# Shaping a minibinder against a PAS fold-3 protein

A tryptophan stands out on one strand of our target, a PAS fold-3 domain-containing protein from Actinomycetota. The starting 63-residue minibinder rests its first helix against this ring and pairs its second strand with a target strand.

Target sequence: MSYFDIDLYEPVENRIQAFWKKFPDGRIITDLQRTERTDGRVEWVCRTEAFTNREDGRPQATGFATEIEGSSVINRANASENCETSSIGRCLANLGFAAKGKRPSREEMEKVARANQNNRNKAPKRNLAEGDLERLLEGLSACNSLADLNAWSGKAATFAIPDEKRLELFSIFKVQRETLTHSQSKISEVA

Starting binder: MSRFKARQMMQEIKLLASIAGSNKEASQKIVDLFEENRKELKDASVTLSEDGKTWTVRIVAEN

In silico complex, binder last:
Amino acid sequence: MSYFDIDLYEPVENRIQAFWKKFPDGRIITDLQRTERTDGRVEWVCRTEAFTNREDGRPQATGFATEIEGSSVINRANASENCETSSIGRCLANLGFAAKGKRPSREEMEKVARANQNNRNKAPKRNLAEGDLERLLEGLSACNSLADLNAWSGKAATFAIPDEKRLELFSIFKVQRETLTHSQSKISEVA
Amino acid sequence: MSRFKARQMMQEIKLLASIAGSNKEASQKIVDLFEENRKELKDASVTLSEDGKTWTVRIVAEN
Repeated sequence: MSYFDIDLYEPVENRIQAFWKKFPDGRIITDLQRTERTDGRVEWVCRTEAFTNREDGRPQATGFATEIEGSSVINRANASENCETSSIGRCLANLGFAAKGKRPSREEMEKVARANQNNRNKAPKRNLAEGDLERLLEGLSACNSLADLNAWSGKAATFAIPDEKRLELFSIFKVQRETLTHSQSKISEVA
Repeated sequence: MSRFKARQMMQEIKLLASIAGSNKEASQKIVDLFEENRKELKDASVTLSEDGKTWTVRIVAEN
């Protein structure tokens, strides 16, 4: 998934609020563990249990998450919070608190975006053969849906494209995304 | 309320665990300190494994 709109994904806090609204007598238990591994890295593990009634002896849903603190100082400050948030979000999604078609939380999609960016930076790109650029330009221009646009954008991202041509592709992508966003919402009747 | 207190407590535990490292005696003193102040943390508990390497924070949230 080379591109997605993070703002379409629901924050975990919204799931928490919906849970309390539906189950005011519920209970949420989080067990967050910090372990120092033998190699010196710090691992966080979180288990969340959600009870629709606090008098129940067993949870109605569970969720798990793990995070390993990275070597970067910037990432160390957020690993425990990210772990807890992911665990709660997964638990409440398993209990049914997730928007249709948007099961991952916004916070989880932020992780995916970071991972995809890192993978692009590491993967070797293909050289453009004669005609490849013209096919990319035509493909982007001829798209009839956002899914098609995203597929062509992903294909373009696998090529080593000169800067001037990259700007040209981006200009077409931007226009097509705006056009298809308006058309797609009208056609699909998405609520 | 419990979510805010859990975040504050986790920040404190992260700092104190970094200071204590793998020192079991120092880690146990930190756990004991949290248990002595339990009235402000009544919906939360902290435990340390016997080898001193794993901290577990348990938060119970009820509306």

Every structure here, and every gain, loss or tie, is computed rather than measured. Each round makes swaps in the parent, the best binder so far.

## Round 1

What's the binding verdict on p.Arg7Asp, p.Ala17Ser, p.Ser18Tyr and p.Ala61Glu? No real change is predicted, so the parent stays. Binder positions 17 and 18 previously only graze target Arg34. Now the serine hydrogen-bonds to it, and the tyrosine to target Glu69. Binder Glu61 meets target Trp20, but Asp7 approaches the target's like-charged Glu84, possibly offsetting these additions.

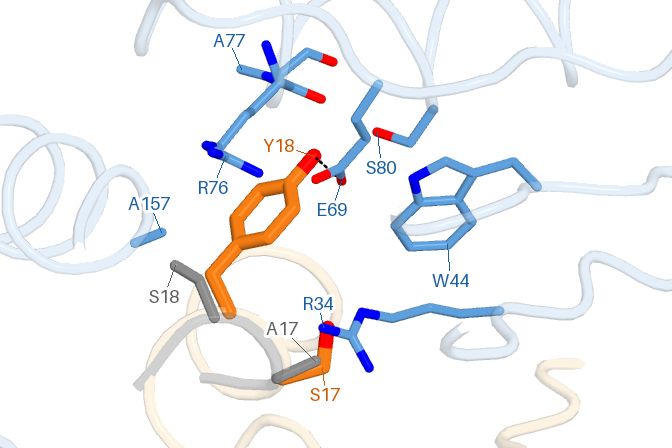
Swaps p.Ser18Tyr and p.Ala17Ser near target Arg34, Glu69 and Arg76, with old side chains gray, new ones orange and target residues blue. In every panel, a dashed line is a polar contact in that particular model; the text follows the consensus of the predictions, so the two can differ.

## Round 2

Do p.Arg7Tyr, p.Gly21Ala, p.Val57Met and p.Glu62Lys help or hurt? Neither, in the prediction, and none is kept. Reversing the charge at binder position 62 removes salt bridges to target Arg27 and Arg54. The binder shifts, and its Met57 reaches target Trp44, which may compensate.

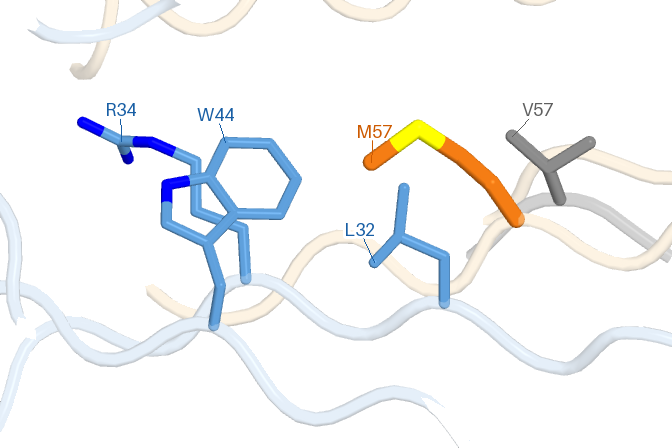
Swap p.Val57Met beside target Leu32, Arg34 and Trp44.

## Round 3

Would p.Met9Phe hurt the binder's grip? No, predicted binding holds steady, and the parent remains. The methionine has no lasting target partner. In a shifted pose the phenylalanine lies against target Arg177, without evident benefit.

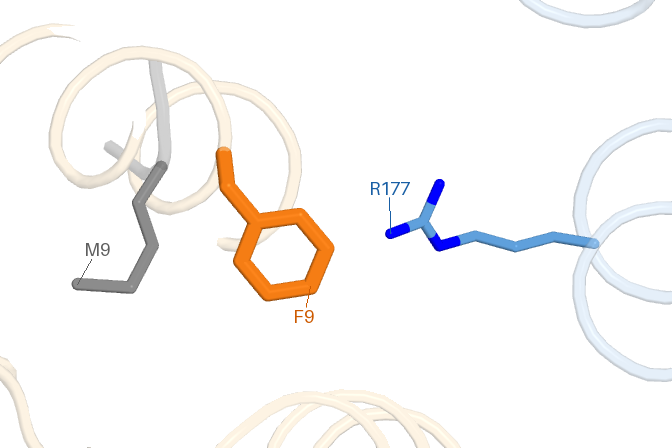
Swap p.Met9Phe beside target Arg177.

## Round 4

What's the verdict on p.Gln11Glu? Computed binding hardly changes, and the swap is dropped. A helix position with no stable contact now puts negative charge near target Glu84. The binder moves, and its Glu12 forms a salt bridge with target Arg177, perhaps balancing the repulsion.

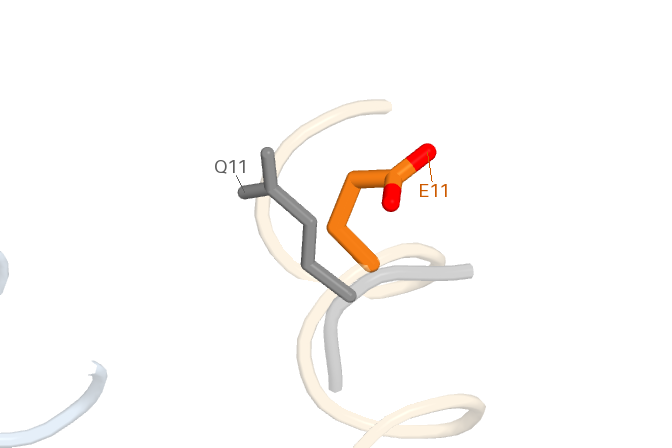
Swap p.Gln11Glu, with no target residue near enough to draw.

## Round 5

Do p.Ala17Glu, p.Trp55Val, p.Glu62Leu and p.Asn63Met help or hurt? Neither, as modelled, so the parent stands. At target Arg34, binder Glu17 gains a salt bridge, while Val55 keeps the backbone bond but loses the tryptophan's packing. Binder Leu62 still touches target Arg27 and Arg54 but cannot pair with their charges. Gains and losses may cancel.

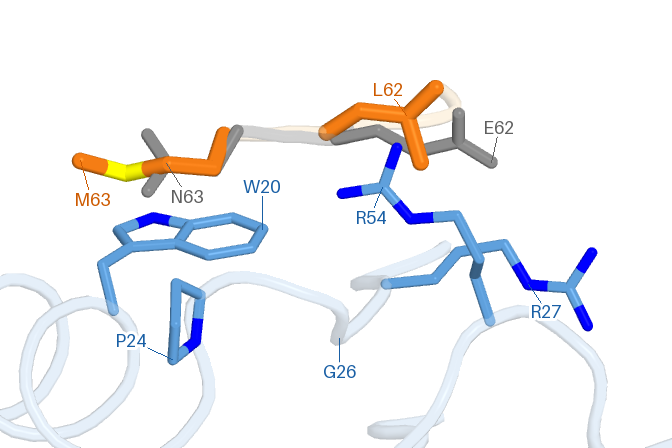
Swaps p.Glu62Leu and p.Asn63Met near target Trp20, Pro24, Arg27 and Arg54.

## Round 6

Would p.Val57Lys loosen the binder's hold? Yes, binding is predicted to weaken, and the valine stays. Its backbone hydrogen-bonds to target Leu32, whereas the variant cannot be placed reliably. A charged side chain probably sits poorly beside that hydrophobic leucine.

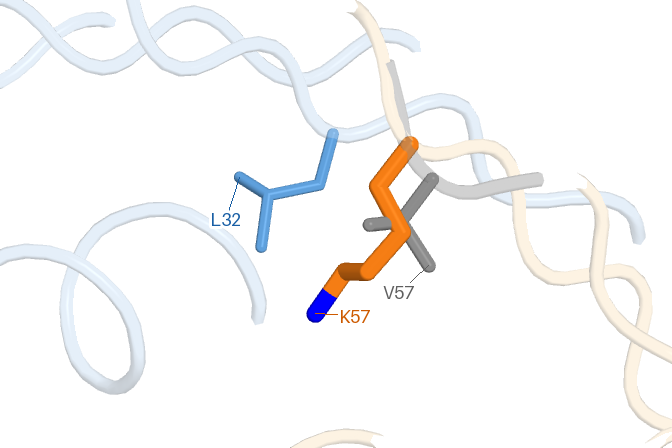
Swap p.Val57Lys, overlaid on the parent's pose beside target Leu32.

## Round 7

What's the binding verdict on p.Lys14Arg? A predicted tie, leaving the parent in place. Like the lysine, the arginine leans on target Trp44. In a shifted pose it also forms a salt bridge with target Glu69 and hydrogen bonds to the target backbone at Arg76 and Ala77. Extra polar contacts need not pay, perhaps because they replace bonds to water.

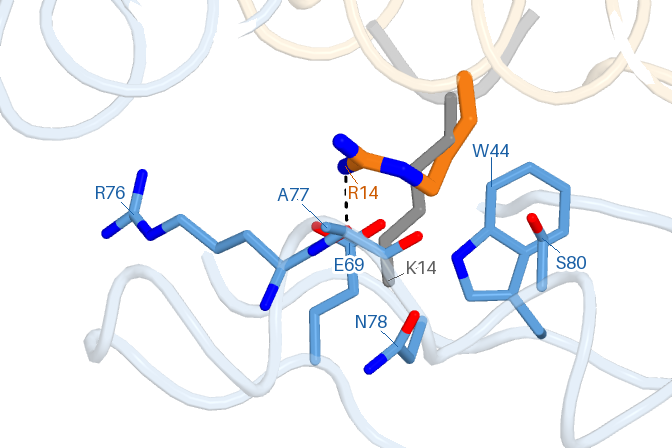
Swap p.Lys14Arg among target Trp44, Glu69, Arg76 and Ala77.

## Round 8

Do p.Lys14Arg, p.Arg58Lys, p.Ile59Gln and p.Asn63Phe help or hurt? They hurt predicted binding and are discarded. Binder Lys58 keeps the salt bridge to target Asp31 but loses contact with Ile29. The binder shifts, its Phe63 meets target Ile16, and its Glu62 leaves target Arg27 and Arg54. Poorer seating of the strand's end is plausible, though no single swap can be blamed.

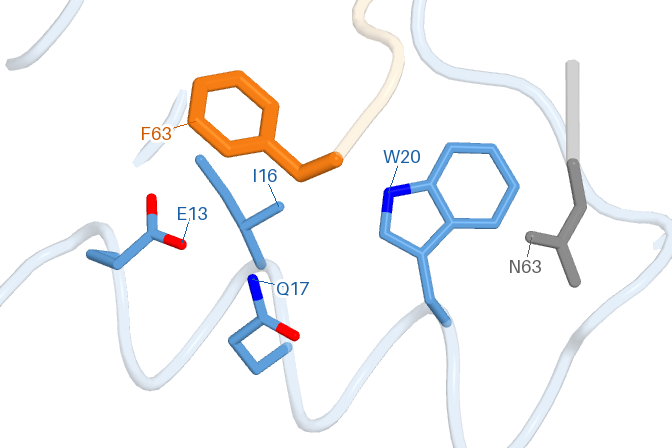
Swap p.Asn63Phe near target Ile16 and Trp20.

## Round 9

Would p.Arg3Tyr, p.Ala17Glu, p.Thr56Met and p.Val60Trp hurt the grip? Yes, predicted binding falls sharply, so the parent stays. No dependable pose emerges. The parent's Val60 fits against target Arg27 and Ile29, where tryptophan may be too bulky, but that swap is never tested alone.

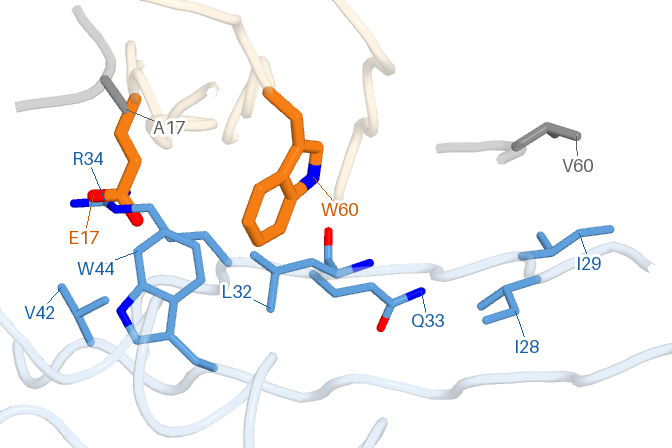
Swaps p.Val60Trp and p.Ala17Glu, overlaid on the parent's pose near target Ile29, Arg34 and Trp44.

## Round 10

What's the verdict on p.Lys14Tyr? Expected binding is about the same, and the lysine remains. The tyrosine trades packing against target Trp44 for contact and a hydrogen bond with target Glu69, apparently an even exchange.

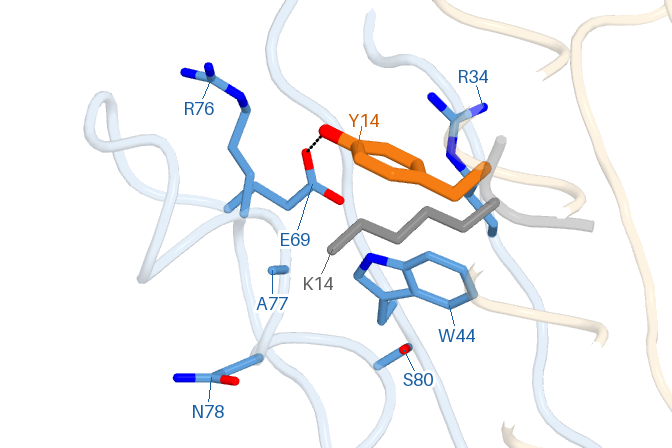
Swap p.Lys14Tyr near target Trp44 and Glu69.

## Round 11

Do p.Ser22Lys, p.Trp55Tyr, p.Val57Phe and p.Ile59Arg help or hurt? Neither, by prediction, and none carries forward. Binder position 22 loses its hydrogen bond to target Glu36, while binder Phe57 settles against target Leu32 and Trp44. The swapped strand positions keep their backbone bonds despite a shift in pose, which may explain the tolerance.

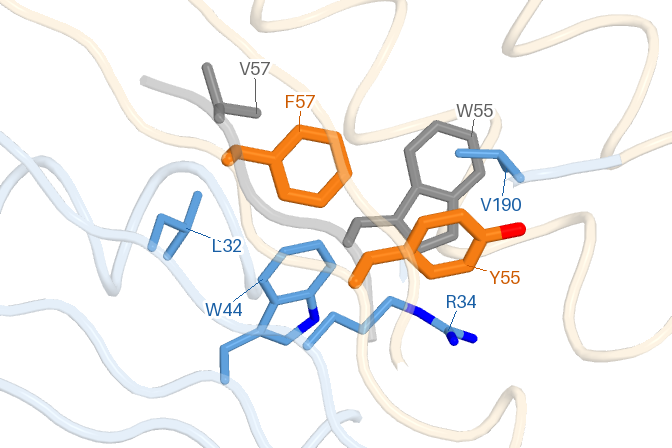
Swaps p.Val57Phe and p.Trp55Tyr beside target Leu32, Arg34 and Trp44.

## Round 12

Would p.Ser22Gln, p.Lys53Leu, p.Ile59Leu and p.Glu62Leu weaken the hold? No, modelled binding stays level, and the parent continues. The binder gives up a hydrogen bond to target Glu36 and salt bridges to target Arg27 and Arg54. Its Leu53 and Leu59 preserve the backbone pairing, which seems to matter more.

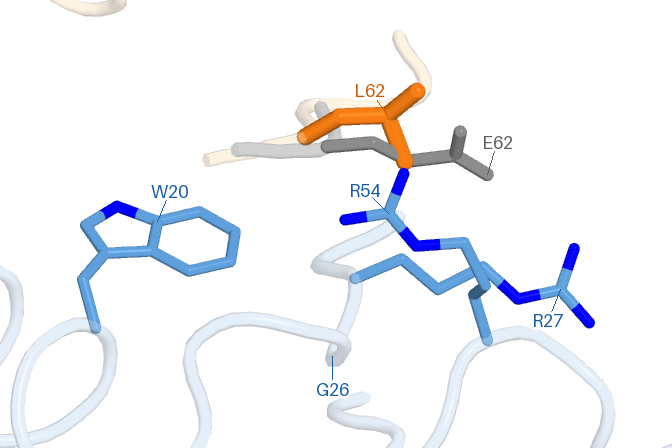
Swap p.Glu62Leu near target Arg27 and Arg54.

## Round 13

What's the binding verdict on p.Lys14Asp? Favorable: predicted binding is far stronger, and this becomes the parent. Where the lysine simply rests on target Trp44, the aspartate keeps that contact and adds salt bridges to target Arg34 and Arg76. The binder repositions, pairing its Arg7 with target Glu84. A short acid seems well matched to the target's arginines, though the new pose may contribute too.

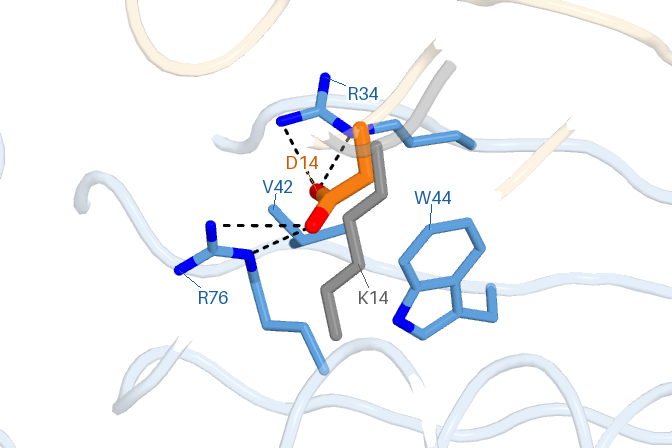
Swap p.Lys14Asp among target Arg34, Trp44 and Arg76.

## Round 14

Does p.Ala44Gly help or hurt? It hurts computed binding, so the Asp14 parent stays. Neither residue at this binder loop position holds a target contact, yet the salt bridge from binder Arg7 to target Glu84 disappears. Glycine may loosen the fold; local contacts offer no explanation.

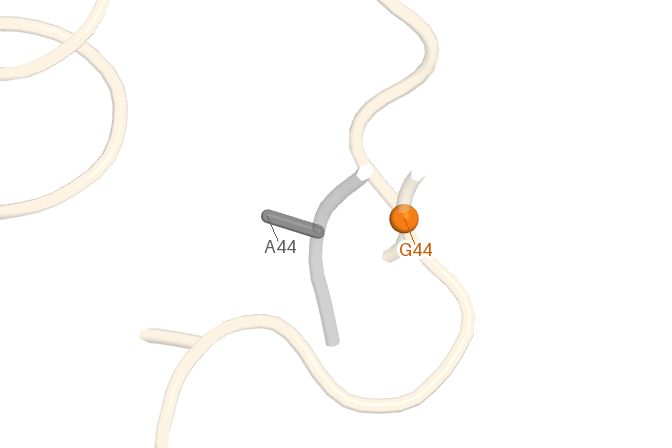
Swap p.Ala44Gly, with no target residue close enough to show.

## Round 15

Would p.Gln11Leu, p.Leu15Lys, p.Ser22Lys and p.Lys53Arg hurt the grip? Yes, much weaker binding is predicted, and all are dropped. Binder Leu15 nestles against target Val73 and Phe173, contacts the lysine abandons. As the binder shifts, its Leu16 leaves target Phe170 and Phe173, and its Asp14 nears target Glu69. Lost hydrophobic packing and charge repulsion are both plausible causes.

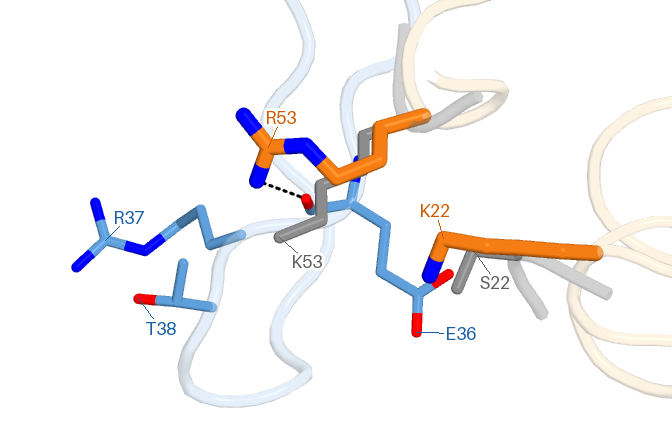
Swaps p.Lys53Arg and p.Ser22Lys near target Glu36, Arg37 and Thr38.

## Round 16

What's the verdict on p.Ile13Ala, p.Asp14Arg, p.Trp55Leu and p.Asn63Ile? Unfavorable: modelled binding is far weaker, and the parent stands. Binder position 14 exchanges its salt bridges with target Arg34 and Arg76 for one with Glu84. The binder's strand also slips, pairing its Val57 with target Arg34 instead of Leu32. Either disruption could contribute.

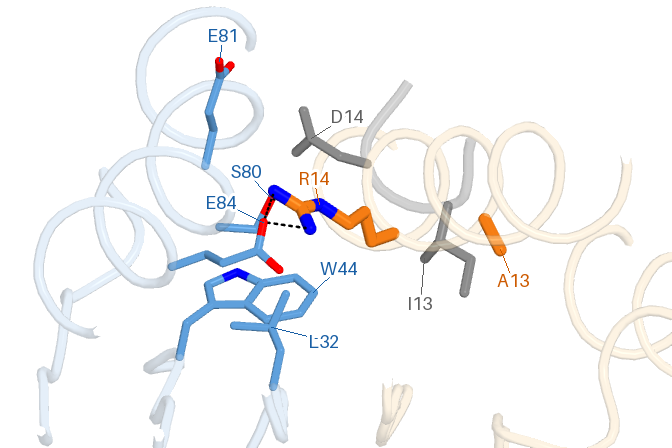
Swaps p.Asp14Arg and p.Ile13Ala near target Leu32, Trp44, Ser80 and Glu84.

## Round 17

Do p.Arg7Leu, p.Ala17Met, p.Ala20Leu and p.Ala26Met help or hurt? They hurt in the prediction and are set aside. Binder Leu7 cannot replace the arginine's salt bridge to target Glu84 or its hydrogen bond to Thr85. The parent's Ala20 and Ala26 touch target Phe170, but their larger replacements do not, suggesting limited room.

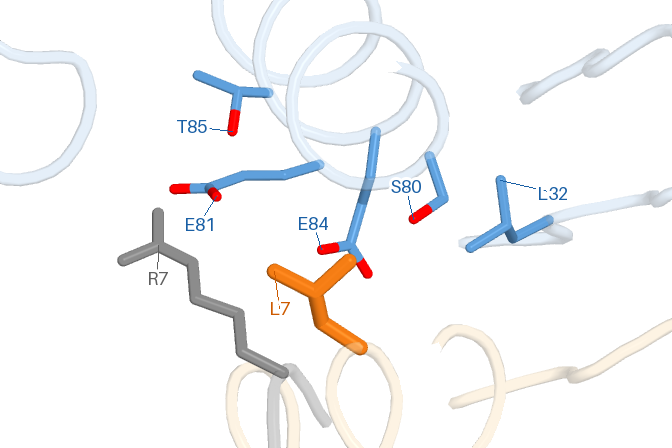
Swap p.Arg7Leu near target Ser80, Glu81, Glu84 and Thr85.

## Round 18

Would p.Gln11Glu, p.Asp14Lys, p.Leu33Phe and p.Lys39Glu hurt the grip? No, predicted binding improves, and the variant becomes the parent. In a shifted pose, binder position 14 leaves target Arg34 and Arg76 to form salt bridges with Glu81 and Glu84. Binder position 11 leaves target Ala77 and pairs with Lys174. Each new side chain also has like charges nearby, so the network may work as a whole.

Glu11 and Lys14 already occur together in the binder of round 4, without predicted gain. Only Phe33 and Glu39 distinguish this binder from that one, and neither holds a target contact, so their contribution is presumably indirect.

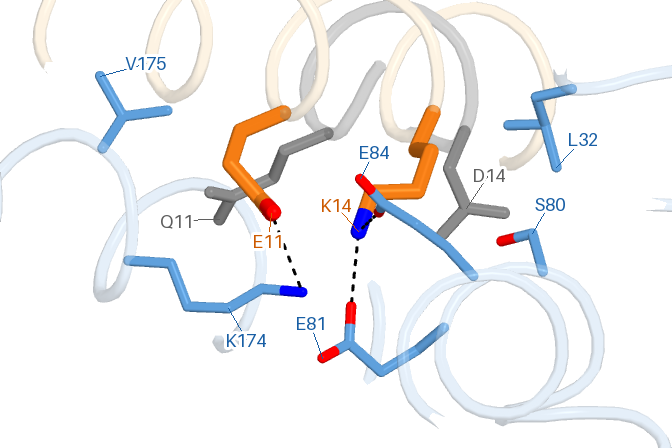
Swaps p.Asp14Lys and p.Gln11Glu among target Glu81, Glu84 and Lys174.

## What this target wants

The round 18 design is the best overall, with far stronger predicted binding than the start. It carries p.Gln11Glu, p.Leu33Phe and p.Lys39Glu, with position 14 back at lysine.

Final binder: MSRFKARQMMEEIKLLASIAGSNKEASQKIVDFFEENREELKDASVTLSEDGKTWTVRIVAEN

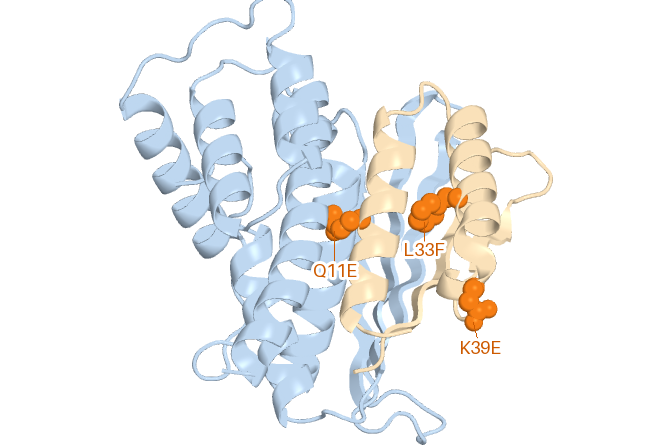
The final complex, with the target pale blue, the binder pale orange and side chains that differ from the start as orange spheres.

The predictions favor backbone pairing from binder positions 53, 55, 57, 59 and 61 to target Glu36, Arg34, Leu32, Thr30 and Ile28. Their side chains can vary, but position 57 appears to need a hydrophobic one. Between them, binder Arg58 complements target Asp31, and a compact Val60 fits target Ile29. The salt bridges of binder Glu62 appear dispensable.

On the binder's first helix, the predictions favor charges matched to the pose. Position 14 suits aspartate when facing target Arg34 and Arg76, or lysine when facing target Glu81 and Glu84. In the latter arrangement, binder Glu11 pairs with target Lys174, binder Arg7 with target Glu13 and Glu178, and binder Met10 covers target Thr30 and Leu32.

The predictions argue against lysine at binder position 57 and glycine at 44. Less certainly, since these changes come in groups, they discourage bulk at 60, charge at 15 and swaps that slide the strand out of register.